The target was a viral A-type inclusion protein from Chitinophagaceae.

Target sequence: MIKTIASLAVISMMVLACNNAQDNAAERKDGYSTAPKTETDSLYHQVMDGHDVGMAKMGALKKYNGVVQSKIDSTQKLPAAKQDKAYLQEVMTLQQQLINAEKGMNEWMEGFNLDSASGPTASISYLKSELQKVTIVRDNILNSLSKADSLLKK

Starting binder sequence: NESESSEEEEEEEEEYKKEAEVEKKEIKAELKKLEELGAGVKEFYKASKESFEEVLKSDASPWRLLQELKEIKLQLKFLIYVVKRELEAKQ

Modelled complex:
């Protein structure tokens, strides 16, 4: 099983957010606070979807970090003349990409705070910005895994 | 000197172990916060607690254990943040 117990918690979090967004929409019958919260809820869901897709892949990142470290260690144990230095460089570069991808998700989660935005207009602007950030974080994870598949699995 | 090098490694490991104990205490506090949010988060609580226990059972180095604990803490804080926002929106 590649997926960890944390993956189950992340998937459930996305489902919970979706259901609550629909409940919040039902409370908007007074007319003055309707559209911005609905757009806020839609953007929030999109941000969380990006987060959840990336989080579902964090186990694979950890697995490949282990494989990469093993490849580096075994190559460095060879006599210098037998080391494939071009391969070692590629694997070390990949290792840094995998580490940076994992760090990016962790840093994004640490910094995400919708409460920092006061009011519906600021919340929409914040969420649009965070959607761009979490999309990059997700894509960095997916791209690093694709490179790991190519370099380590052939 | 090999004696000094060995002492530096032992000091680093003890430092990581001390930091890990701090992280364990903080994770337990966050798990309690999650549990207190009610029956609607029971599966989140169970999954988070199991993940924490899995890391504690691992044969990881002190440094690796510390990194895994920091990650669990961050994920748990993020989960609690999301759950609290959803619950407050229902009030």
């Amino acid at each position: 099983m590649i997926k960890t117990i944390a993956s189950l918690a992340v998937i459930s979090m996305m489902v919970l957010a979706c259901n609550n967004a629909q409940d919040n929409a039902a409370e908007r019958k007074d007319g003055y606070s309707t559209a911005p919260k609905t757009e806020t809820d839609s953007l929030y869901h999109q941000v969380m979807d990006g987060h959840d897709v990336g989080m579902a892949k964090m186990g694979a990142l950890k697995k490949y970090n282990g494989v990469v470290q093993s490849k580096i260690d075994s190559t460095q144990k060879l006599p210098a003349a037998k080391q494939d230095k071009a391969y070692l460089q590629e694997v070390m570069t990949l290792q840094q990409q995998l580490i940076n991808a994992e760090k990016g998700m962790n840093e994004w989660m640490e910094g995400f705070n919708l409460d920092s935005a006061s009011g519906p207009t600021a919340s929409i602007s914040y969420l649009k910005s965070e959607l761009q950030k979490v999309t990059i974080v997700r894509d960095n994870i997916l791209n690093s895994l694709s490179k790991a598949d190519s370099l380590l699995k052939k | 000197n090999e004696s000094e090098s060995s002492e530096e490694e032992e000091e680093e490991e003890e430092e990581y172990k001390k930091e890990a104990e701090v992280e364990k205490k903080e994770i337990k506090a966050e798990l309690k916060k999650l549990e207190e949010l009610g029956a609607g988060v029971k599966e989140f609580y169970k999954a988070s607690k199991e993940s924490f226990e899995e890391v504690l059972k691992s044969d990881a180095s002190p440094w690796r254990l510390l990194q895994e604990l920091k990650e669990i803490k961050l994920q748990l804080k993020f989960l609690i943040y999301v759950v609290k926002r959803e619950l407050e929106a229902k009030q």

All structures and binding effects described here were inferred by computation rather than observed.

## Round 1: position 79

The first mutation was L to F at position 79, in binder helix 3, where leucine lay against target M13. Taken on its own, it appeared binding-neutral in the prediction and was not kept. The binder shifted, F79 met target S12 instead, and binder F44 reached target L8, apparently an even exchange.

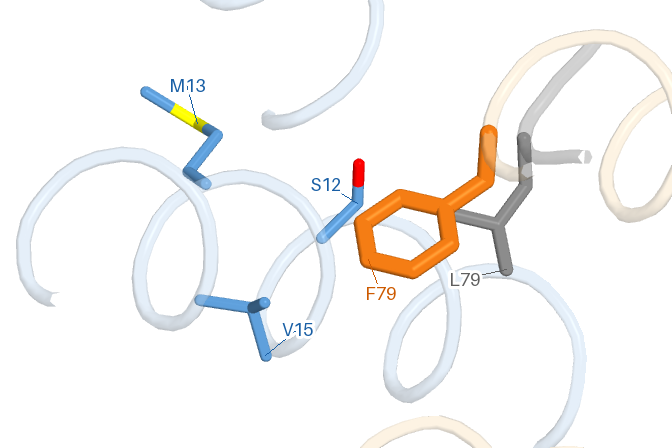
L to F at position 79 near target S12, M13 and V15, with the old side chain gray, the new one orange and target residues blue. Here and below, any dashes link polar atoms that lie close in one sampled model; the text goes by what most predictions agree on, which may be fewer bonds.

## Round 2: position 42

Next came K to L at position 42, a helix 2 site with no lasting target contact. The mutation appeared inconsequential for predicted binding and was set aside. Leucine also stayed clear of the target, which probably explained the indifference.

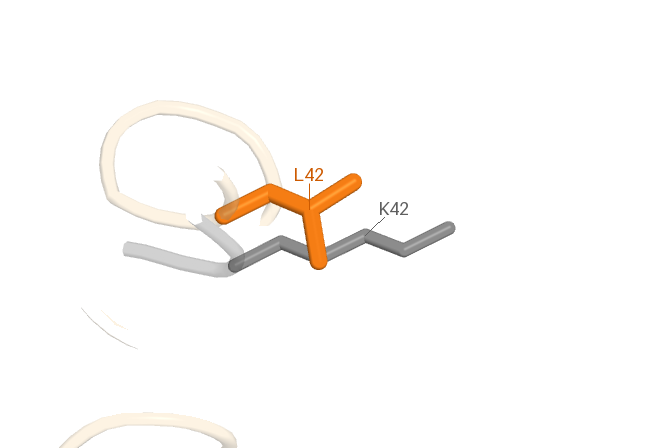
K to L at position 42, with no target residue close enough to draw.

## Round 3: positions 65, 74 and 85

Helix 3 received L to I at position 65, L to A at position 74 and R to Y at position 85. L65 lay off the interface, L74 touched target N106, M109 and E110, and R85 touched target L114. Swapping these in gave a stronger predicted binder, which became the working design.

I65 remained uninvolved, A74 kept leucine's partners, and Y85 added target Y44. As the binder resettled, its R64 and K73 formed salt bridges with target E102 and E110, and its E71 reached target N106, although its Y81 lost a hydrogen bond to the target L114 backbone. The small alanine may have let the helix sit closer, but no mutation was tested separately.

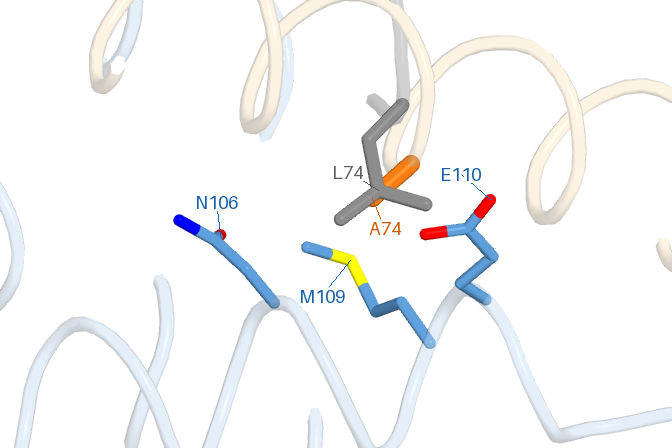
L to A at position 74, beside target N106, M109 and E110.

## Round 4: positions 73 and 89

This round paired K to G at position 73 with A to S at position 89. K73 bridged to target E110, and A89 made a backbone hydrogen bond to target R28. Together, the mutations were predicted to disfavor binding strongly and were dropped. Neither new residue held a target contact. Glycine removed a charge pair and tends to destabilize helices, so it was a plausible but unproven cause.

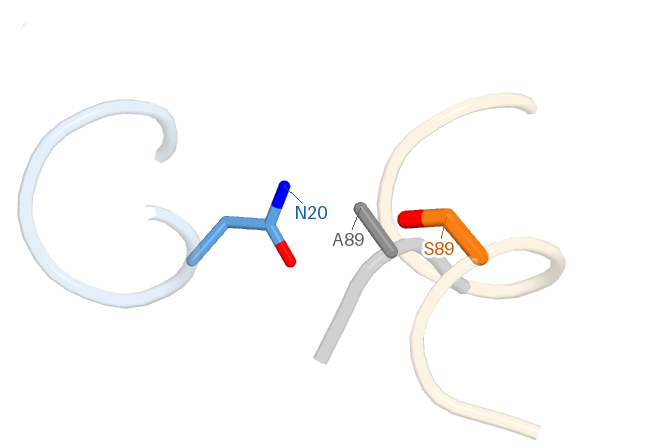
A to S at position 89, near target N20.

## Round 5: positions 54 and 68

The mutations were E to D at position 54, in helix 2, and E to Q at position 68, in helix 3. E54 had no regular partner, while E68 formed a salt bridge with target K62 near the like-charged target E102. The pair appeared highly detrimental to predicted binding and was discarded. D54 only grazed target K3, and Q68 disengaged. Attraction to K62 may have mattered more than repulsion from E102, though aspartate's poorer fit in helices could also have contributed.

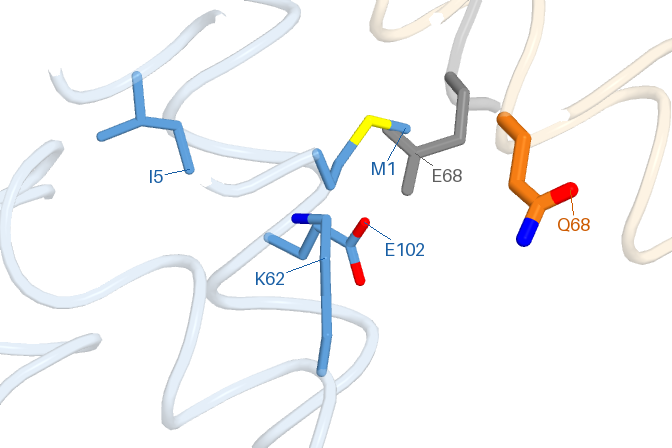
E to Q at position 68, with target M1, I5, K62 and E102.

## Round 6: positions 64, 81 and 90

Here the mutations were R to P at position 64, Y to L at position 81 and K to Q at position 90. The old residues had bridged to target E102, touched target N113 and touched target N19, respectively. The substitutions left a much weaker predicted binder and were not retained.

L81 met target F112 and N113, Q90 brushed target N24, and P64 had no partner. Binder A74 also came away from target N106 and M109. Proline probably both removed the salt bridge and disturbed helix 3, but its share of the loss was not isolated.

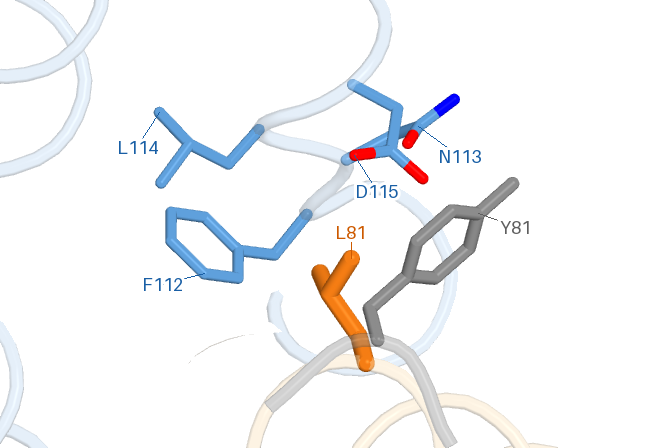
Y to L at position 81, beside target F112, N113, L114 and D115.

## Round 7: position 71

The mutation was E to M at position 71, where glutamate bridged to target K62 and lay near target E102 and N106. By itself, it was predicted to disfavor binding, and glutamate stayed. Methionine touched the same residues, and binder Y81 gained hydrogen bonds to the backbone of target L114 and D115. These gains apparently could not replace the charge pairing with K62.

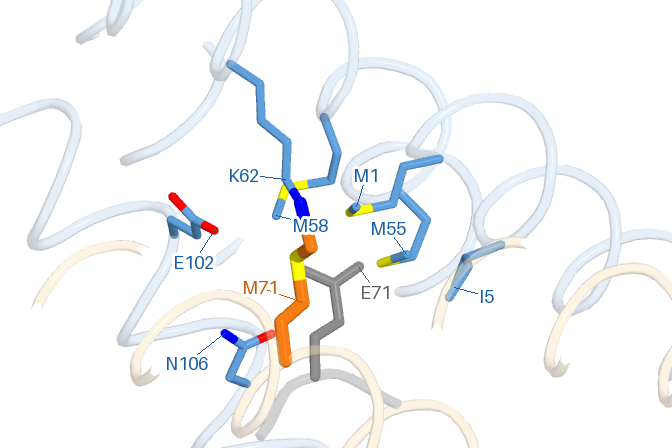
E to M at position 71, among target residues including K62, E102 and N106.

## Round 8: position 64

R to E at position 64 reversed the charge of the binder residue paired with target E102. This appeared severely detrimental to modelled binding and was rejected. E64 made no lasting contact, and binder A74, Q75 and E86 lost interactions with target M109, M55 and Y44, respectively. As with proline, the salt bridge was gone, and repulsion from E102 may also have displaced the helix.

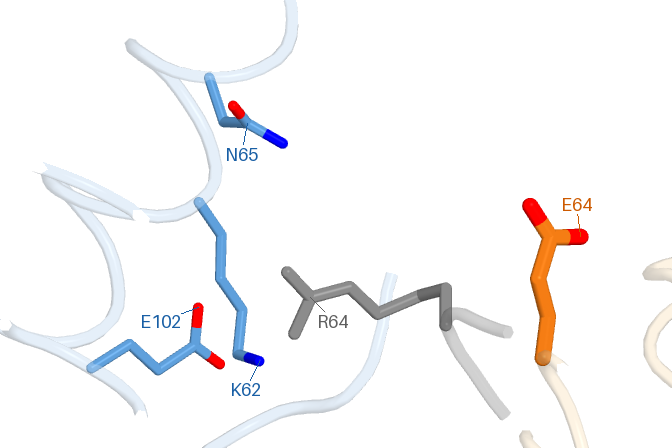
R to E at position 64, near target K62, N65 and E102.

## Round 9: positions 73, 77 and 82

This round combined K to P at position 73, K to R at position 77 and V to L at position 82. Both lysines bridged to target E110, and V82 rested against target M48. Introducing the set gave a far weaker predicted binder, which was abandoned. The complex could not be modelled reliably, so new contacts were unknown. A proline within helix 3 was the likeliest culprit on chemical grounds alone.

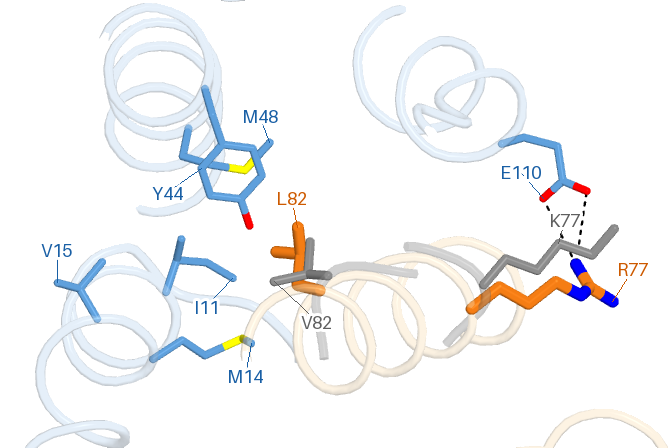
V to L at position 82 and K to R at position 77, with target residues including Y44, M48 and E110.

## Round 10: positions 71, 78 and 86

The mutations were E to D at position 71, F to V at position 78 and E to A at position 86. E71 paired with target K62, F78 nestled among target M48, H51, W108, M109 and F112, and E86 touched target V15 and hydrogen-bonded to target Y44. Collectively, they were predicted to disfavor binding heavily and were dropped. No dependable arrangement emerged. Valine may have underfilled the largely hydrophobic pocket, while the other shortened side chains may have fallen short of their partners.

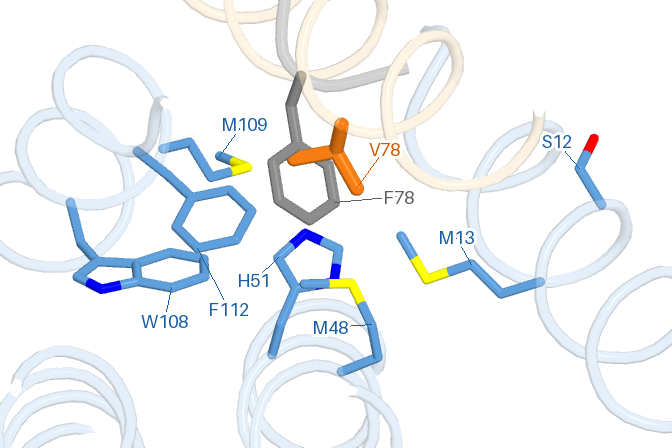
F to V at position 78, among target residues including M48, H51, W108, M109 and F112.

## Round 11: position 89

The mutation was A to K at position 89, near the end of helix 3, where the backbone had hydrogen-bonded to target R28. It appeared beneficial to predicted binding and joined the working design. K89 formed a salt bridge with target D41, while binder E68 reached target I2 and binder E86 lost packing against target Y44. The long, positive side chain probably exploited an acidic partner beyond the reach of alanine or serine.

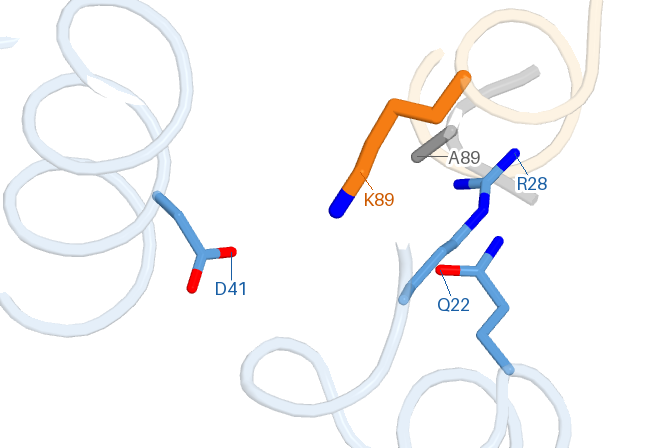
A to K at position 89, with target Q22, R28 and D41.

## Round 12: position 67

Q to M at position 67 replaced a glutamine that only skimmed target E102. Swapping it in left a weaker predicted binder, so glutamine remained. M67 lay against target E102 and K103, and binder F44 lost target M14. A nonpolar side chain may have suited these charged neighbors poorly despite the added contact.

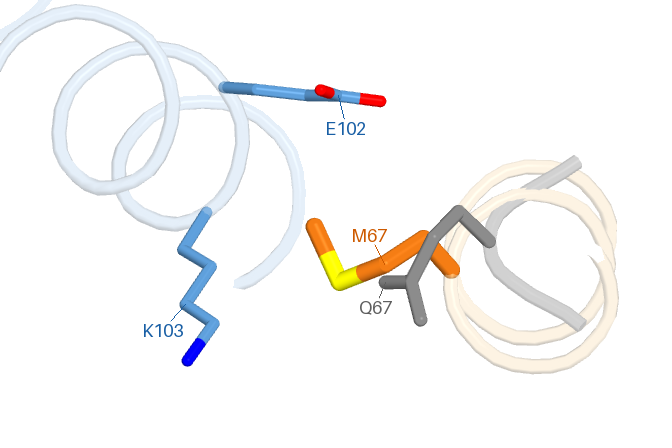
Q to M at position 67, beside target E102 and K103.

## Round 13: positions 75 and 81

This round paired Q to S at position 75 with Y to E at position 81. Q75 touched target M55 and M109, and Y81 touched target N113 and D115. Taken together, the mutations were predicted to favor binding, and both entered the working design.

S75 made only light contact with target I5, M55 and M109. E81 lay along target F112 and N113 and hydrogen-bonded to the target L114 backbone, despite the nearby negative charge of target D115. That bond or reduced crowding at position 75 could have helped, but the effects were not separated.

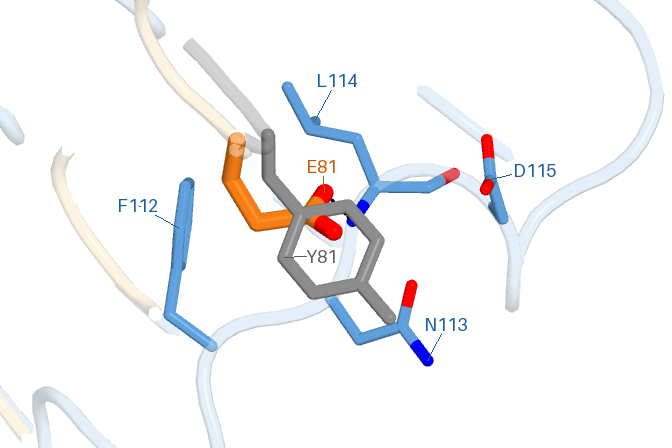
Y to E at position 81, beside target F112, N113, L114 and D115.

## Round 14: positions 72, 73 and 81

The mutations were I to Y at position 72, K to H at position 73 and E to N at position 81. I72 touched target I5, K73 bridged to target E110, and E81 bonded to the target L114 backbone. The combination appeared very detrimental to computed binding and was discarded. N81 kept the backbone bond and added one to target N113, but Y72 and H73 both disengaged, suggesting that the damage arose at those positions.

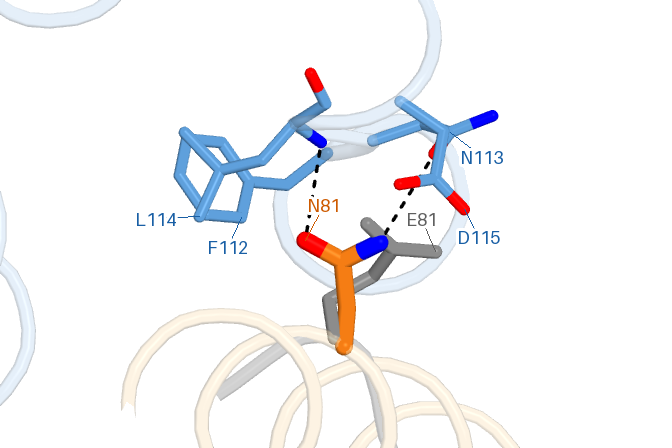
E to N at position 81, with target F112, N113, L114 and D115.

## Round 15: positions 63 and 67

W to R at position 63 accompanied Q to M at position 67. W63 rested on target I99, and Q67 brushed target E102 and N106. The exchange yielded a weaker predicted binder and was not kept. R63 lost the hydrophobic contact, and M67 merely grazed target K103. Because methionine had already been unfavorable alone, the cost of removing tryptophan remained uncertain.

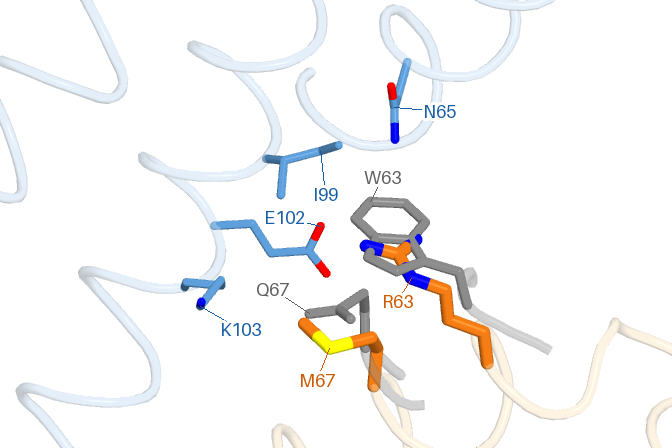
Q to M at position 67 and W to R at position 63, with target N65, I99, E102 and K103.

## Round 16: positions 4 and 16

Helix 1 received E to L at position 4 and Y to R at position 16, neither site having a persistent target contact. The pair appeared binding-neutral in the prediction and was not adopted. Both new residues stayed off the interface, which probably explained the result, although binder L79 gained contact with target I11.

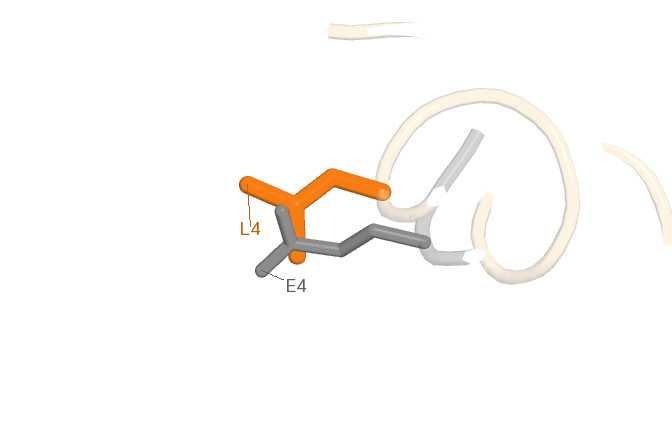
E to L at position 4, with no target residue near enough to show.

## The resulting design

The best design came from round 13 and carried the mutations of rounds 3, 11 and 13. Its interface was modelled with confidence, and it was predicted to bind far better than the starting design.

Final binder sequence: NESESSEEEEEEEEEYKKEAEVEKKEIKAELKKLEELGAGVKEFYKASKESFEEVLKSDASPWRILQELKEIKASLKFLIEVVKYELEKKQ

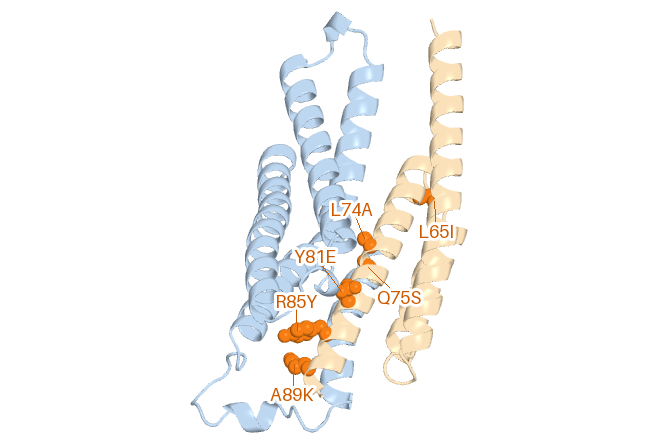
The whole final complex, with the target pale blue, the binder pale orange and side chains that differ from the start as orange spheres.

## What the predictions favored

The predictions favored an intact helix 3 with a hydrophobic center. Binder F78 filled the pocket around target M13, M48, H51, W108, M109 and F112, supported by nonpolar V82 against target M13 and M48, I72 against target I5, and F44 and V83 against target L16. Small residues at binder positions 74 and 75, E81 at the target L114 backbone and aromatic Y85 against target Y44 were favored as parts of combinations.

Around this center, the models preferred complementary charges: binder R64 for target E102, E68 and E71 for target K62, and K73 and K77 for target E110. Single mutations supported R64 and E71 most directly. Lysine was also favored at position 89, although its bridge to target D41 was not evident in the final model, where binder Y85 hydrogen-bonded to that residue.

The predictions argued against removing or reversing these charges and against methionine at position 67. Less directly, they discouraged proline or glycine within helix 3 and a smaller side chain at position 78.